# Substitutions in a minibinder against an Enterococcus MerR-type protein

The target is an HTH merR-type domain-containing protein from Enterococcus.

Target sequence: MFSTLRKWLESDELRIGISELSKMSQTSPRQLRYWEEKGYITSINSDSSGHRSYRLQAVVTVEMIKYYLDQGFTLTKAAEKAQDRLTKVQHIRTVFSKFIKDSEVIDDRYVLFTIGKFEEKNERLLIVHDLKKDTLDYHVIVGCDPIDYAAYCTKKT

Starting binder: MLSFSFSDAIKFVKKNAGSSLLKHLFKHHDKRLKRELKKAEKNGEDTTVVYEEKNSEFEELLKELAFLMMLLFGRRERERER

Predicted structure:
């Protein structure tokens, strides 16, 4: 599910110079170099040509640090919180990549997805998100037959 | 877990990461696409298929990026938009 994004986040082909990163994030080049020195972000090829460049993931990291700085945390705390959040999102992405087997959107209102079969039990978890009511419903589906997603969409107006 | 149309993914990424990131991504995609089309011509491959395949990959990237940003910032950004 996030395989294309992961390739680009980690790619050395997509390079963002320190001036571009500075403009994108509204964070001075001096601050970015300091954050790199502290280990909060990592550059590419910093030792080969003298030019600092960054992967796409560095943009995400810088924006998350700024998010916590804007909430009033110190830089050290903001960086800690940013790393914790990014790590948790990576775990969530890994789990989704392993278990989500199918998804459907019905009537621009119901988002349904199926978490894969649990080992030996041949059970699937169907999750239904009603976008209008902002509710989640859960159903255990036994077997491998195609799921009639429309049967799980309940209109309660 | 919201699904994004390509147009909605572009708007969401622009709002949360700014137009500079989008410009950089489109520029990189354009360079990559030109390189792959030249390879296809050299190999006698159907360039229309390569063109569609690479654009579909880029579209998926932007949808995935929009979803990542929603996970990182989405609740607060959506509340502000309302």
């Amino acid at each position: 599910m996030f395989s294309t994004l992961r390739k680009w986040l980690e790619s050395d082909e997509l390079r963002i110079g320190i001036s571009e990163l500075s403009k994108m994030s509204q964070t001075s080049p001096r601050q970015l170099r300091y954050w790199e020195e502290k280990g909060y972000i990592t550059s590419i090829n910093s030792d080969s040509s003298g030019h600092r460049s960054y992967r796409l993931q560095a943009v995400v990291t810088v924006e998350m640090i700024k998010y916590y700085l804007d909430q009033g945390f110190t830089l050290t705390k903001a960086a800690e919180k940013a790393q914790d959040r990014l790590t948790k999102v990576q775990h969530i992405r890994t789990v989704f990549s392993k278990f989500i087997k199918d998804s459907e959107v019905i009537d621009d209102r119901y988002v349904l997805f199926t978490i894969g079969k649990f080992e030996e039990k041949n059970e699937r978890l169907l999750i239904v998100h009603d976008l209008k009511k902002d509710t989640l419903d859960y159903h255990v589906i036994v077997g491998c037959d195609p799921i009639d997603y429309a049967a799980y969409c309940t209109k309660k107006t | 877990m919201l699904s994004f149309s390509f147009s909605d993914a572009i708007k969401f990424v622009k709002k949360n990461a700014g137009s500079s990131l989008l410009k950089h991504l489109f520029k990189h995609h354009d360079k990559r696409l030109k390189r792959e089309l030249k390879k296809a011509e050299k190999n006698g491959e159907d360039t229309t298929v390569v063109y569609e395949e690479k654009n579909s990959e880029f579209e998926e990237l932007l949808k995935e990026l929009a979803f990542l940003m929603m996970l990182l910032f989405g609740r607060r950004e959506r509340e502000r938009e309302r």

All structures and binding effects here are computed, and would need experiments to confirm them.

## Helix 3 and its neighbours on helix 2

Round 1 gives the binder arginine in place of Glu64, alanine in place of Leu72 and asparagine in place of Phe73, and predicted affinity declines. In the starting helix 3, Glu64 hydrogen-bonds to the backbone of target Thr4 and Leu5, while Leu72 and Phe73 cover a patch around target Met64. The variant cannot be placed reliably, so its contacts are unknown.

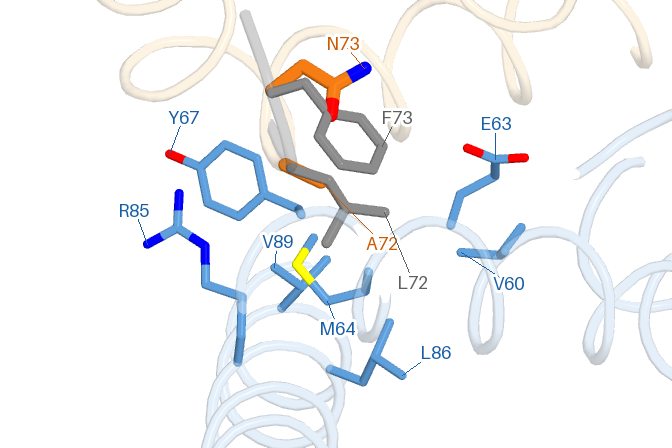
Alanine in place of Leu72 and asparagine in place of Phe73, overlaid on the earlier pose, with old side chains gray, new ones orange and target residues, including Met64, Tyr67 and Val89, blue. These views use one predicted model apiece and draw its polar contacts as dashes; the text counts only contacts that most of the models share.

In round 2, threonine in place of Leu61 with phenylalanine in place of Glu64 is predicted to be detrimental to binding. Leu61 lies against target Thr4, Leu5 and Trp8. No dependable binding mode emerges, but threonine offers less hydrophobic surface, and phenylalanine cannot reproduce the glutamate's hydrogen bonds.

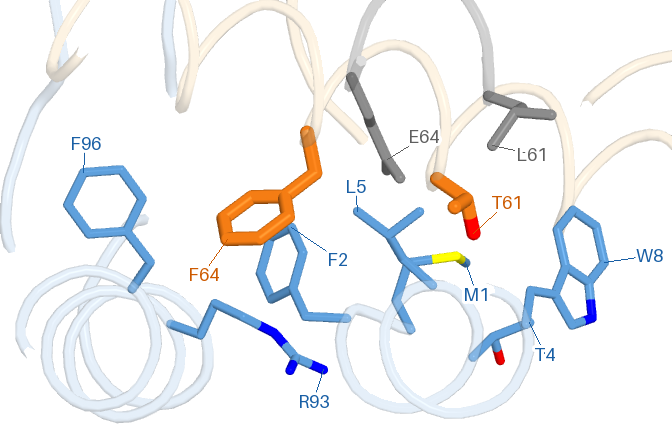
Threonine in place of Leu61 and phenylalanine in place of Glu64, near target Phe2, Thr4, Leu5 and Trp8.

Leucine in place of His24 with valine in place of Phe73 weakens modelled binding in round 3. From helix 2, His24 hydrogen-bonds to target Glu20 and the backbone of target Arg15, which a leucine side chain cannot do. Valine also has less reach than Phe73, though the variant's placement is too uncertain to show either loss.

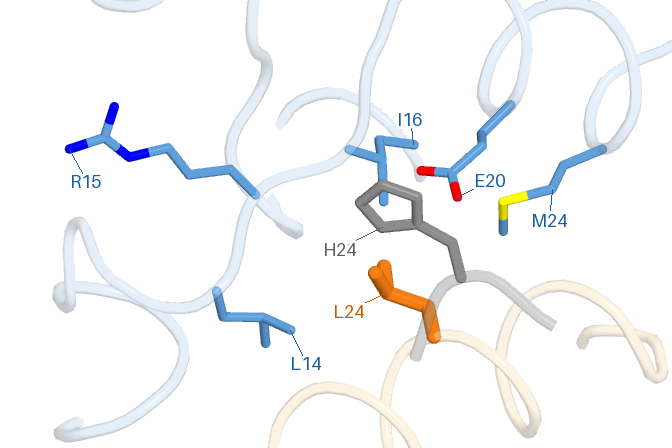
Leucine in place of His24, near target Arg15, Ile16, Glu20 and Met24.

Predicted binding under round 4's isoleucine in place of Leu25 and leucine in place of Phe73 is impaired. Leu25 meets target Trp8, and Phe73 rests on target Glu63, Met64 and Tyr67. The new contacts are unresolved, but both substitutions stay hydrophobic, suggesting that shape matters at one site or both.

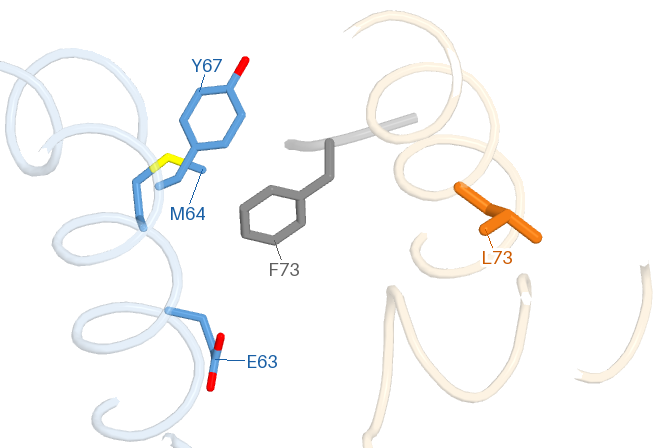
Leucine in place of Phe73, overlaid on the earlier pose beside target Glu63, Met64 and Tyr67.

For the round 5 variant, with valine in place of both Leu21 and Phe58 and lysine in place of Glu60, computed affinity declines. Leu21 touches target Met24 and Leu56, Phe58 touches target Trp8, and Glu60 is peripheral. The valines may be too short for these surfaces, although there is no trustworthy structure to confirm it.

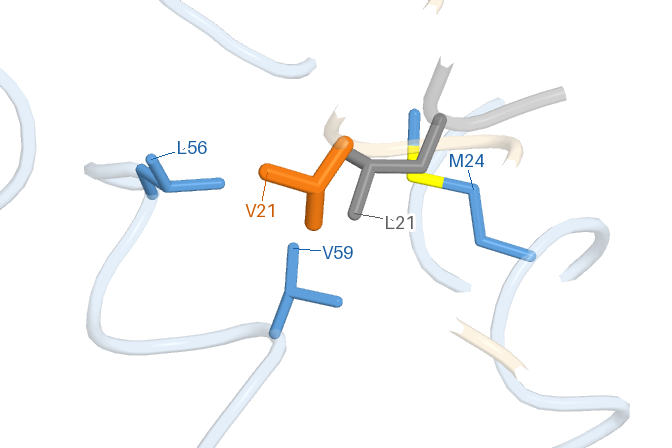
Valine in place of Leu21, overlaid on the earlier pose beside target Met24, Leu56 and Val59.

## Helix 2 and the surface around target Met24

In round 6, arginine in place of Ser20 strengthens predicted binding. The serine touches only target Met24, whereas arginine keeps that contact, lies along target Lys23 and forms a salt bridge with target Glu20. These gains apparently outweigh the nearby positive charge of Lys23. The binder shifts, its Leu61 leaves target Thr4, and this variant becomes the parent sequence.

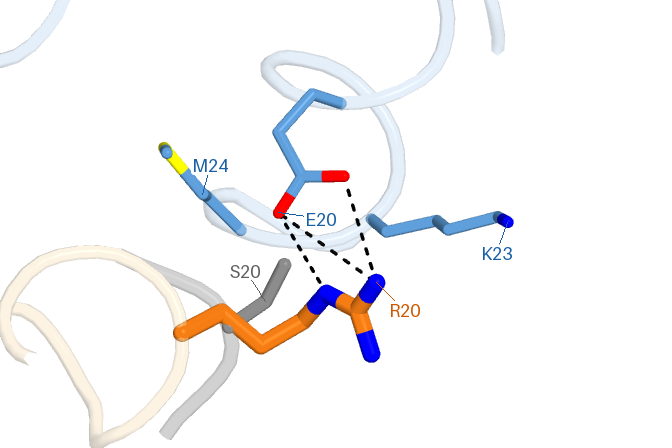
Arginine in place of Ser20, with target Glu20, Lys23 and Met24.

Round 7 introduces asparagine in place of Ser3, arginine in place of Leu21 and alanine in place of Arg32, and modelled binding is severely impaired. Ser3 and Arg32 only graze the target, while Leu21 sits against target Met24. A charge at that hydrophobic contact is a plausible cause, but it is not tested alone and the variant's position is uncertain.

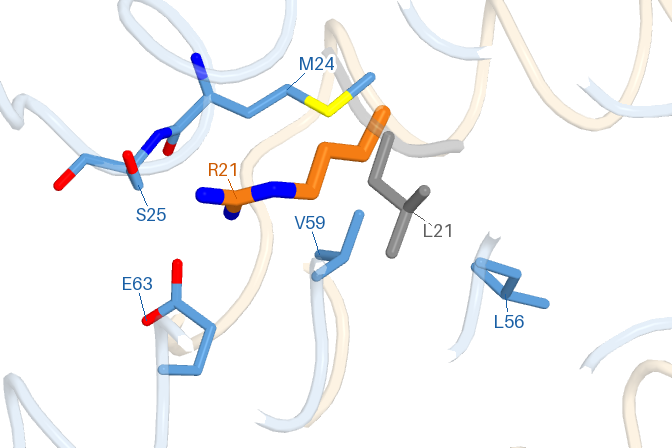
Arginine in place of Leu21, overlaid on the earlier pose near target Met24, Leu56 and Val59.

With threonine in place of Leu25, lysine in place of Glu60 and histidine in place of Glu79, predicted affinity falls in round 8. Of the original residues, only Leu25 is firmly engaged, against target Trp8 and Leu56. A small polar threonine would probably cover them poorly, though the new geometry is undetermined.

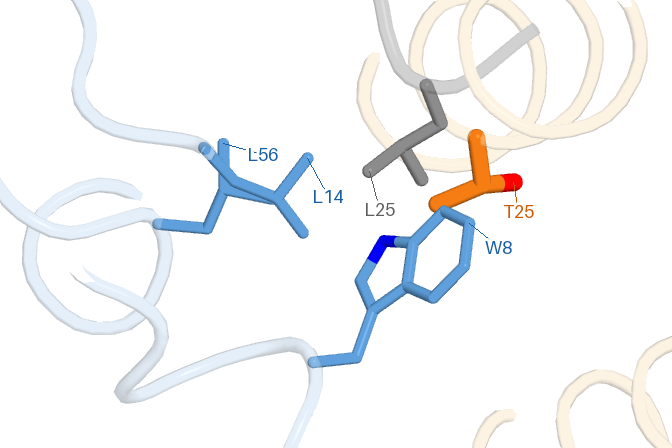
Threonine in place of Leu25, with target Trp8, Leu14 and Leu56.

In round 9, tyrosine in place of His24 with proline in place of Leu65 is highly detrimental to computed binding. His24 bonds to the backbone of target Arg15, and Leu65 touches target Leu5. The variant has no reliable placement. Proline probably distorts helix 3, so the tyrosine's own effect cannot be judged.

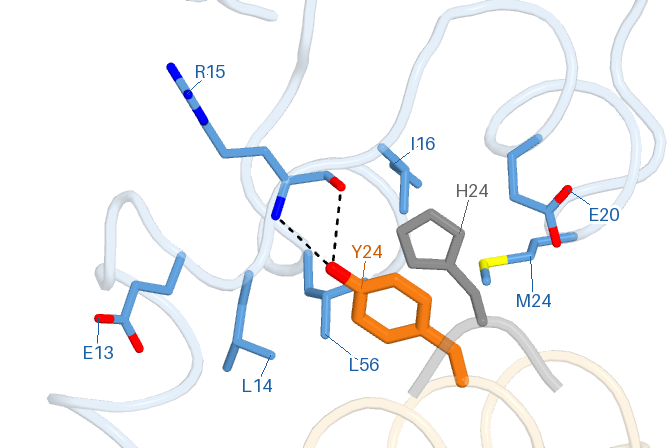
Tyrosine in place of His24, near target Arg15, Ile16, Glu20 and Met24.

## The end of helix 3 and adjoining positions

Alanine in place of Leu71 with lysine in place of Glu77 weakens predicted binding in round 10. Position 71 keeps its backbone hydrogen bond to target Arg85 and now touches target Val89, while Lys77, in the tail, meets target Tyr67 more fully than the glutamate does. These contacts do not explain the decline.

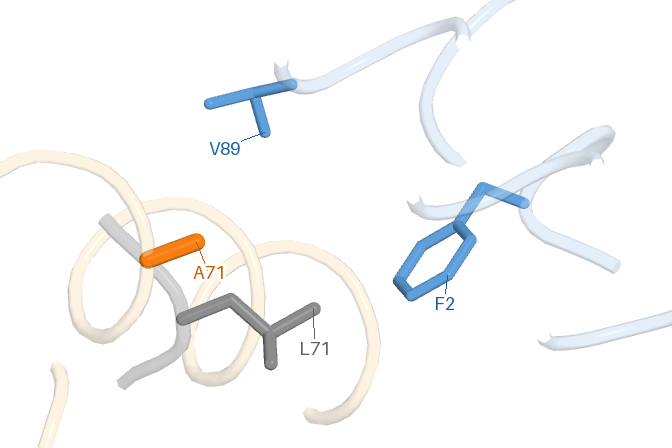
Alanine in place of Leu71, with target Phe2 and Val89.

Under round 11's tyrosine in place of both Leu68 and Leu72 and leucine in place of Phe73, modelled binding is greatly impaired. In the parent sequence, Leu68 touches target Leu5, Leu72 fits among target Met64, Leu86 and Val89, and Phe73 reaches target Tyr67. Crowding at position 72 is conceivable, but no credible complex is available to show it.

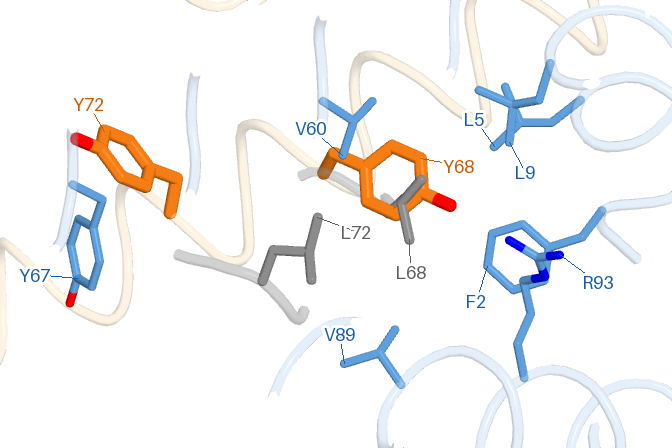
Tyrosine in place of Leu68 and Leu72, overlaid on the earlier pose near target Leu5, Val60, Tyr67 and Val89.

For the round 12 variant, with phenylalanine in place of Leu2 and tyrosine in place of Leu68, predicted affinity improves. Where Leu68 reaches only target Leu5, the larger ring also meets target Phe2, Leu9, Val60 and Val89. The binder shifts, adding contacts with target Thr4 and Arg85 but losing Glu64's bond to the backbone of target Phe2.

The binder's own Phe2 makes no lasting contact, so tyrosine filling a roomy hydrophobic pocket is the likelier explanation. Round 11's loss may therefore reflect its other substitutions or their combination with Tyr68. Both round 12 substitutions carry forward.

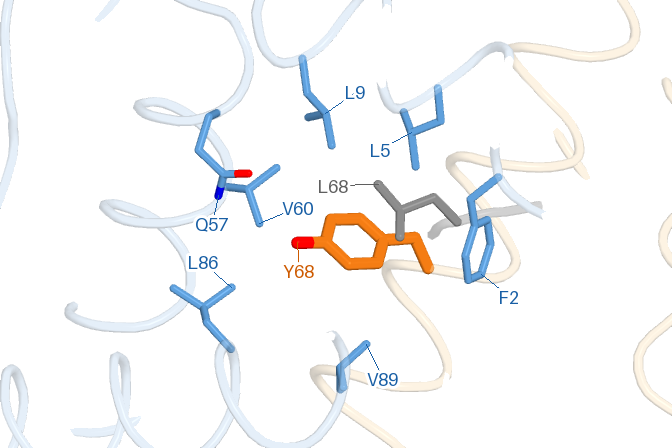
Tyrosine in place of Leu68, among target Phe2, Leu5, Leu9, Val60 and Val89.

Round 13's combination of arginine in place of Asn16, serine in place of Arg32 and aspartate in place of Glu57 is strongly detrimental to predicted binding. These positions make marginal contact at most, before or after. Elsewhere, binder His24 loses its bond to target Arg15 and Leu25 leaves target Leu56, while Tyr68 gains a hydrogen bond to target Gln57. These mixed changes hardly account for so large a loss.

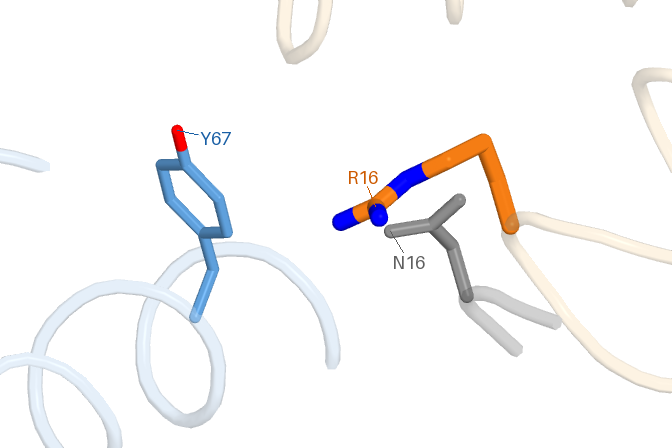
Arginine in place of Asn16, with target Tyr67.

In round 14, leucine in place of Ala17 with methionine in place of Leu71 strengthens computed binding. On helix 1, Ala17 only brushes target Met24, whereas leucine reaches target Glu63. Met71 retains the contacts with target Arg85 and Val89 and exchanges target Phe2 for Ile92. Binder Met69 also gains target Val60, while Tyr68 leaves target Phe2. Longer reach may help at either substituted site, and both changes join the parent sequence.

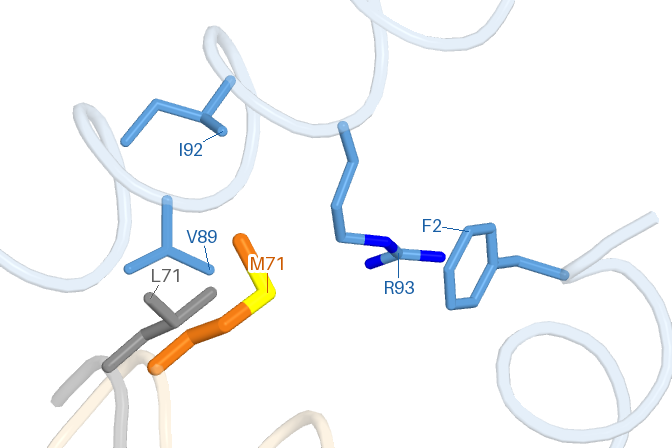
Methionine in place of Leu71, with target Phe2, Val89, Ile92 and Arg93.

## The binder's termini and the interface rim

Predicted binding under phenylalanine in place of Ser3, tyrosine in place of His28 and leucine in place of Met69 is improved in round 15. Ser3, in the N-terminal loop, scarcely reaches the target, but Phe3 settles against target Met1 and the strand residues Ser103, Val111 and Phe113. Tyr28 keeps the histidine's contacts with target Trp8, Glu13 and Leu14, and Leu69 gives up target Val60.

Elsewhere, binder Met71 meets target Phe2, and the tail's Arg78 and Arg80 form salt bridges with target Glu63. Covering the largely hydrophobic strand patch plausibly contributes, though no substitution is isolated. All three are kept.

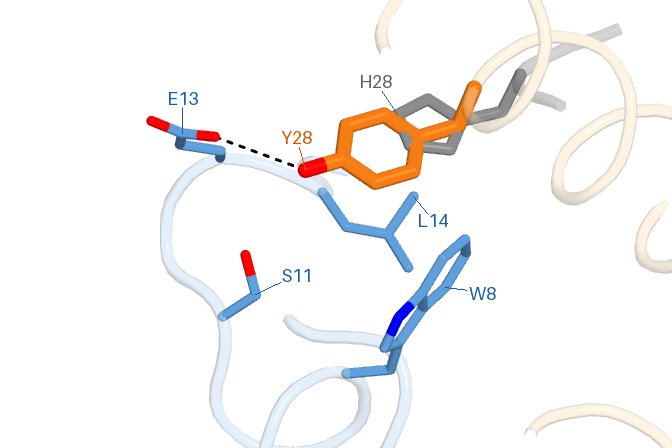
Tyrosine in place of His28, with target Trp8, Ser11, Glu13 and Leu14.

With glutamine in place of Arg82, modelled affinity holds steady in round 16. Neither residue engages the target consistently from the binder's C terminus, which fits the neutral result. Binder Arg32 gains contact with target Trp8, but the parent sequence is retained.

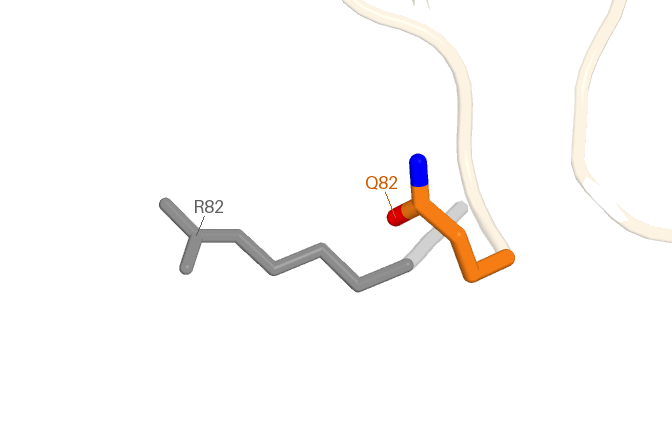
Glutamine in place of Arg82, with no target residue near enough to draw.

## Helix 3 from target Thr4 to Tyr67

In round 17, arginine in place of Glu60 with valine in place of Glu64 is predicted to be detrimental. Arg60 loses the contact with target Thr4. Val64 touches target Met1, Phe2 and Leu5 but cannot make the glutamate's hydrogen bonds to the backbone of target Phe2, Thr4 and Leu5. A carboxylate suits the exposed amides at the start of a helix, so its removal may be costly, although binder helix 2 contacts also rearrange.

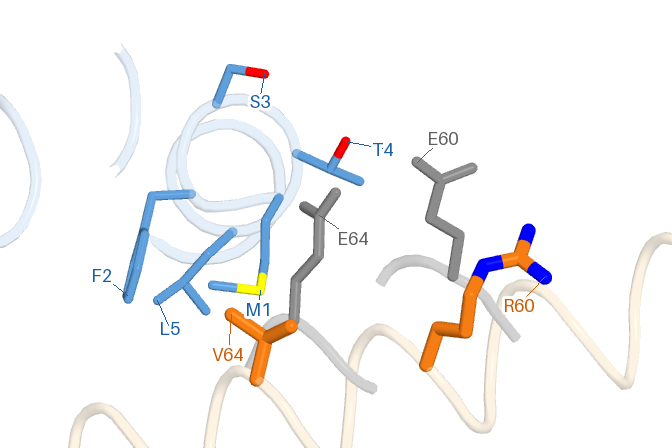
Valine in place of Glu64 and arginine in place of Glu60, beside target Met1 through Leu5.

Leucine in place of Phe3 with phenylalanine in place of Leu61 leaves computed binding essentially unchanged in round 18. Leu3 keeps only target Val111. Phe61 holds target Leu5 and Trp8 while trading Thr4 for Leu56, and binder Leu25 moves from target Trp8 to Leu14. Gains and losses may cancel, and neither substitution is adopted.

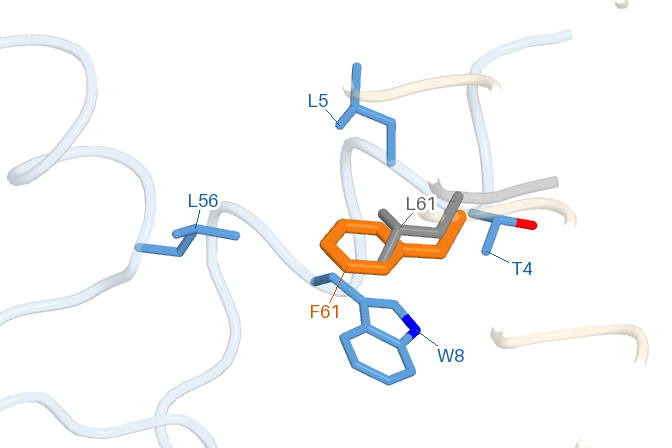
Phenylalanine in place of Leu61, with target Thr4, Leu5, Trp8 and Leu56.

Predicted binding under round 19's tyrosine in place of Phe58 and lysine in place of Phe73 is preserved. Tyr58 maintains the aromatic contact with target Trp8. Lys73 leaves target Glu63 and Met64 and only skims Tyr67, while the tail's salt bridges and the bond from Tyr68 to target Gln57 disappear. The contacts do not explain this tolerance, and the parent sequence stands.

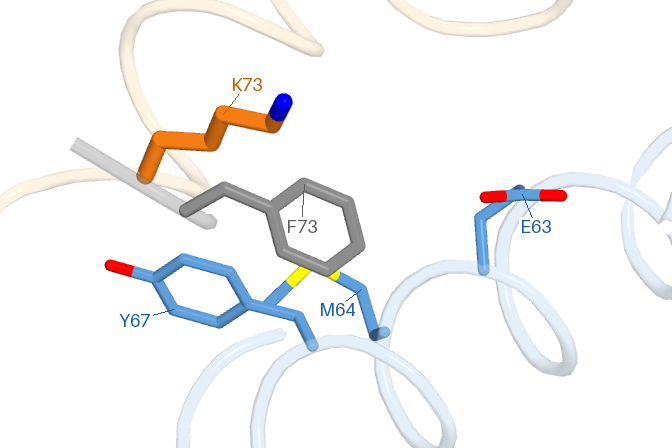
Lysine in place of Phe73, with target Glu63, Met64 and Tyr67.

## The whole interface

The best design is the round 15 variant, which carries Phe2, Phe3, Leu17, Arg20, Tyr28, Tyr68, Leu69 and Met71. Its interface is modelled with confidence, and it is predicted to bind far better than the starting binder.

Final binder: MFFFSFSDAIKFVKKNLGSRLLKHLFKYHDKRLKRELKKAEKNGEDTTVVYEEKNSEFEELLKELAFYLMMLFGRRERERER

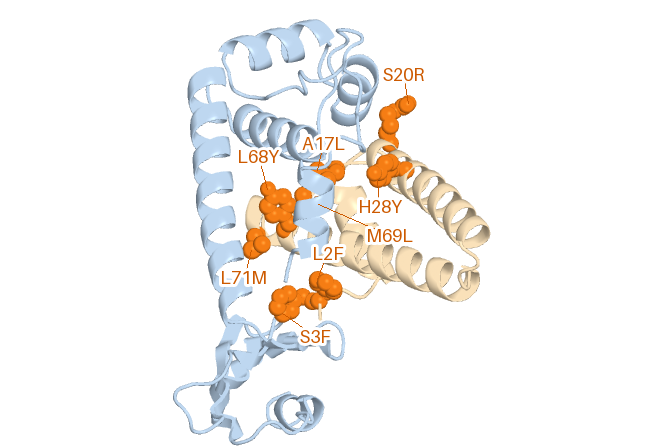
The final complex, with the target pale blue, the binder pale orange and side chains that differ from the start as orange spheres.

The predictions favor a hydrophobic face on binder helix 3: an aromatic ring at 58 and leucine or phenylalanine at 61 against target Trp8, tyrosine at 68 among target Leu5, Leu9 and Val60, and methionine at 71 and leucine at 72 around target Val89. Within that face, they favor glutamate at 64 for bonding to the target's N-terminal backbone.

On helix 2, they favor arginine at 20 opposite target Glu20, leucines at 21 and 25, histidine at 24 and a ring at 28. Hydrophobic side chains at binder positions 3 and 17 extend the interface. Only the arginine's benefit is isolated, and the other preferences are inferred from combined substitutions.

The predictions argue against replacing binder Glu64 or His24, placing β-branched residues at 21 or 25, introducing charge at 21, or putting proline in helix 3. Phe73 appears less essential than its contacts suggest, and Arg82 tolerates glutamine, but peripheral positions are not automatically safe: changing 16, 32 and 57 together sharply reduces predicted binding.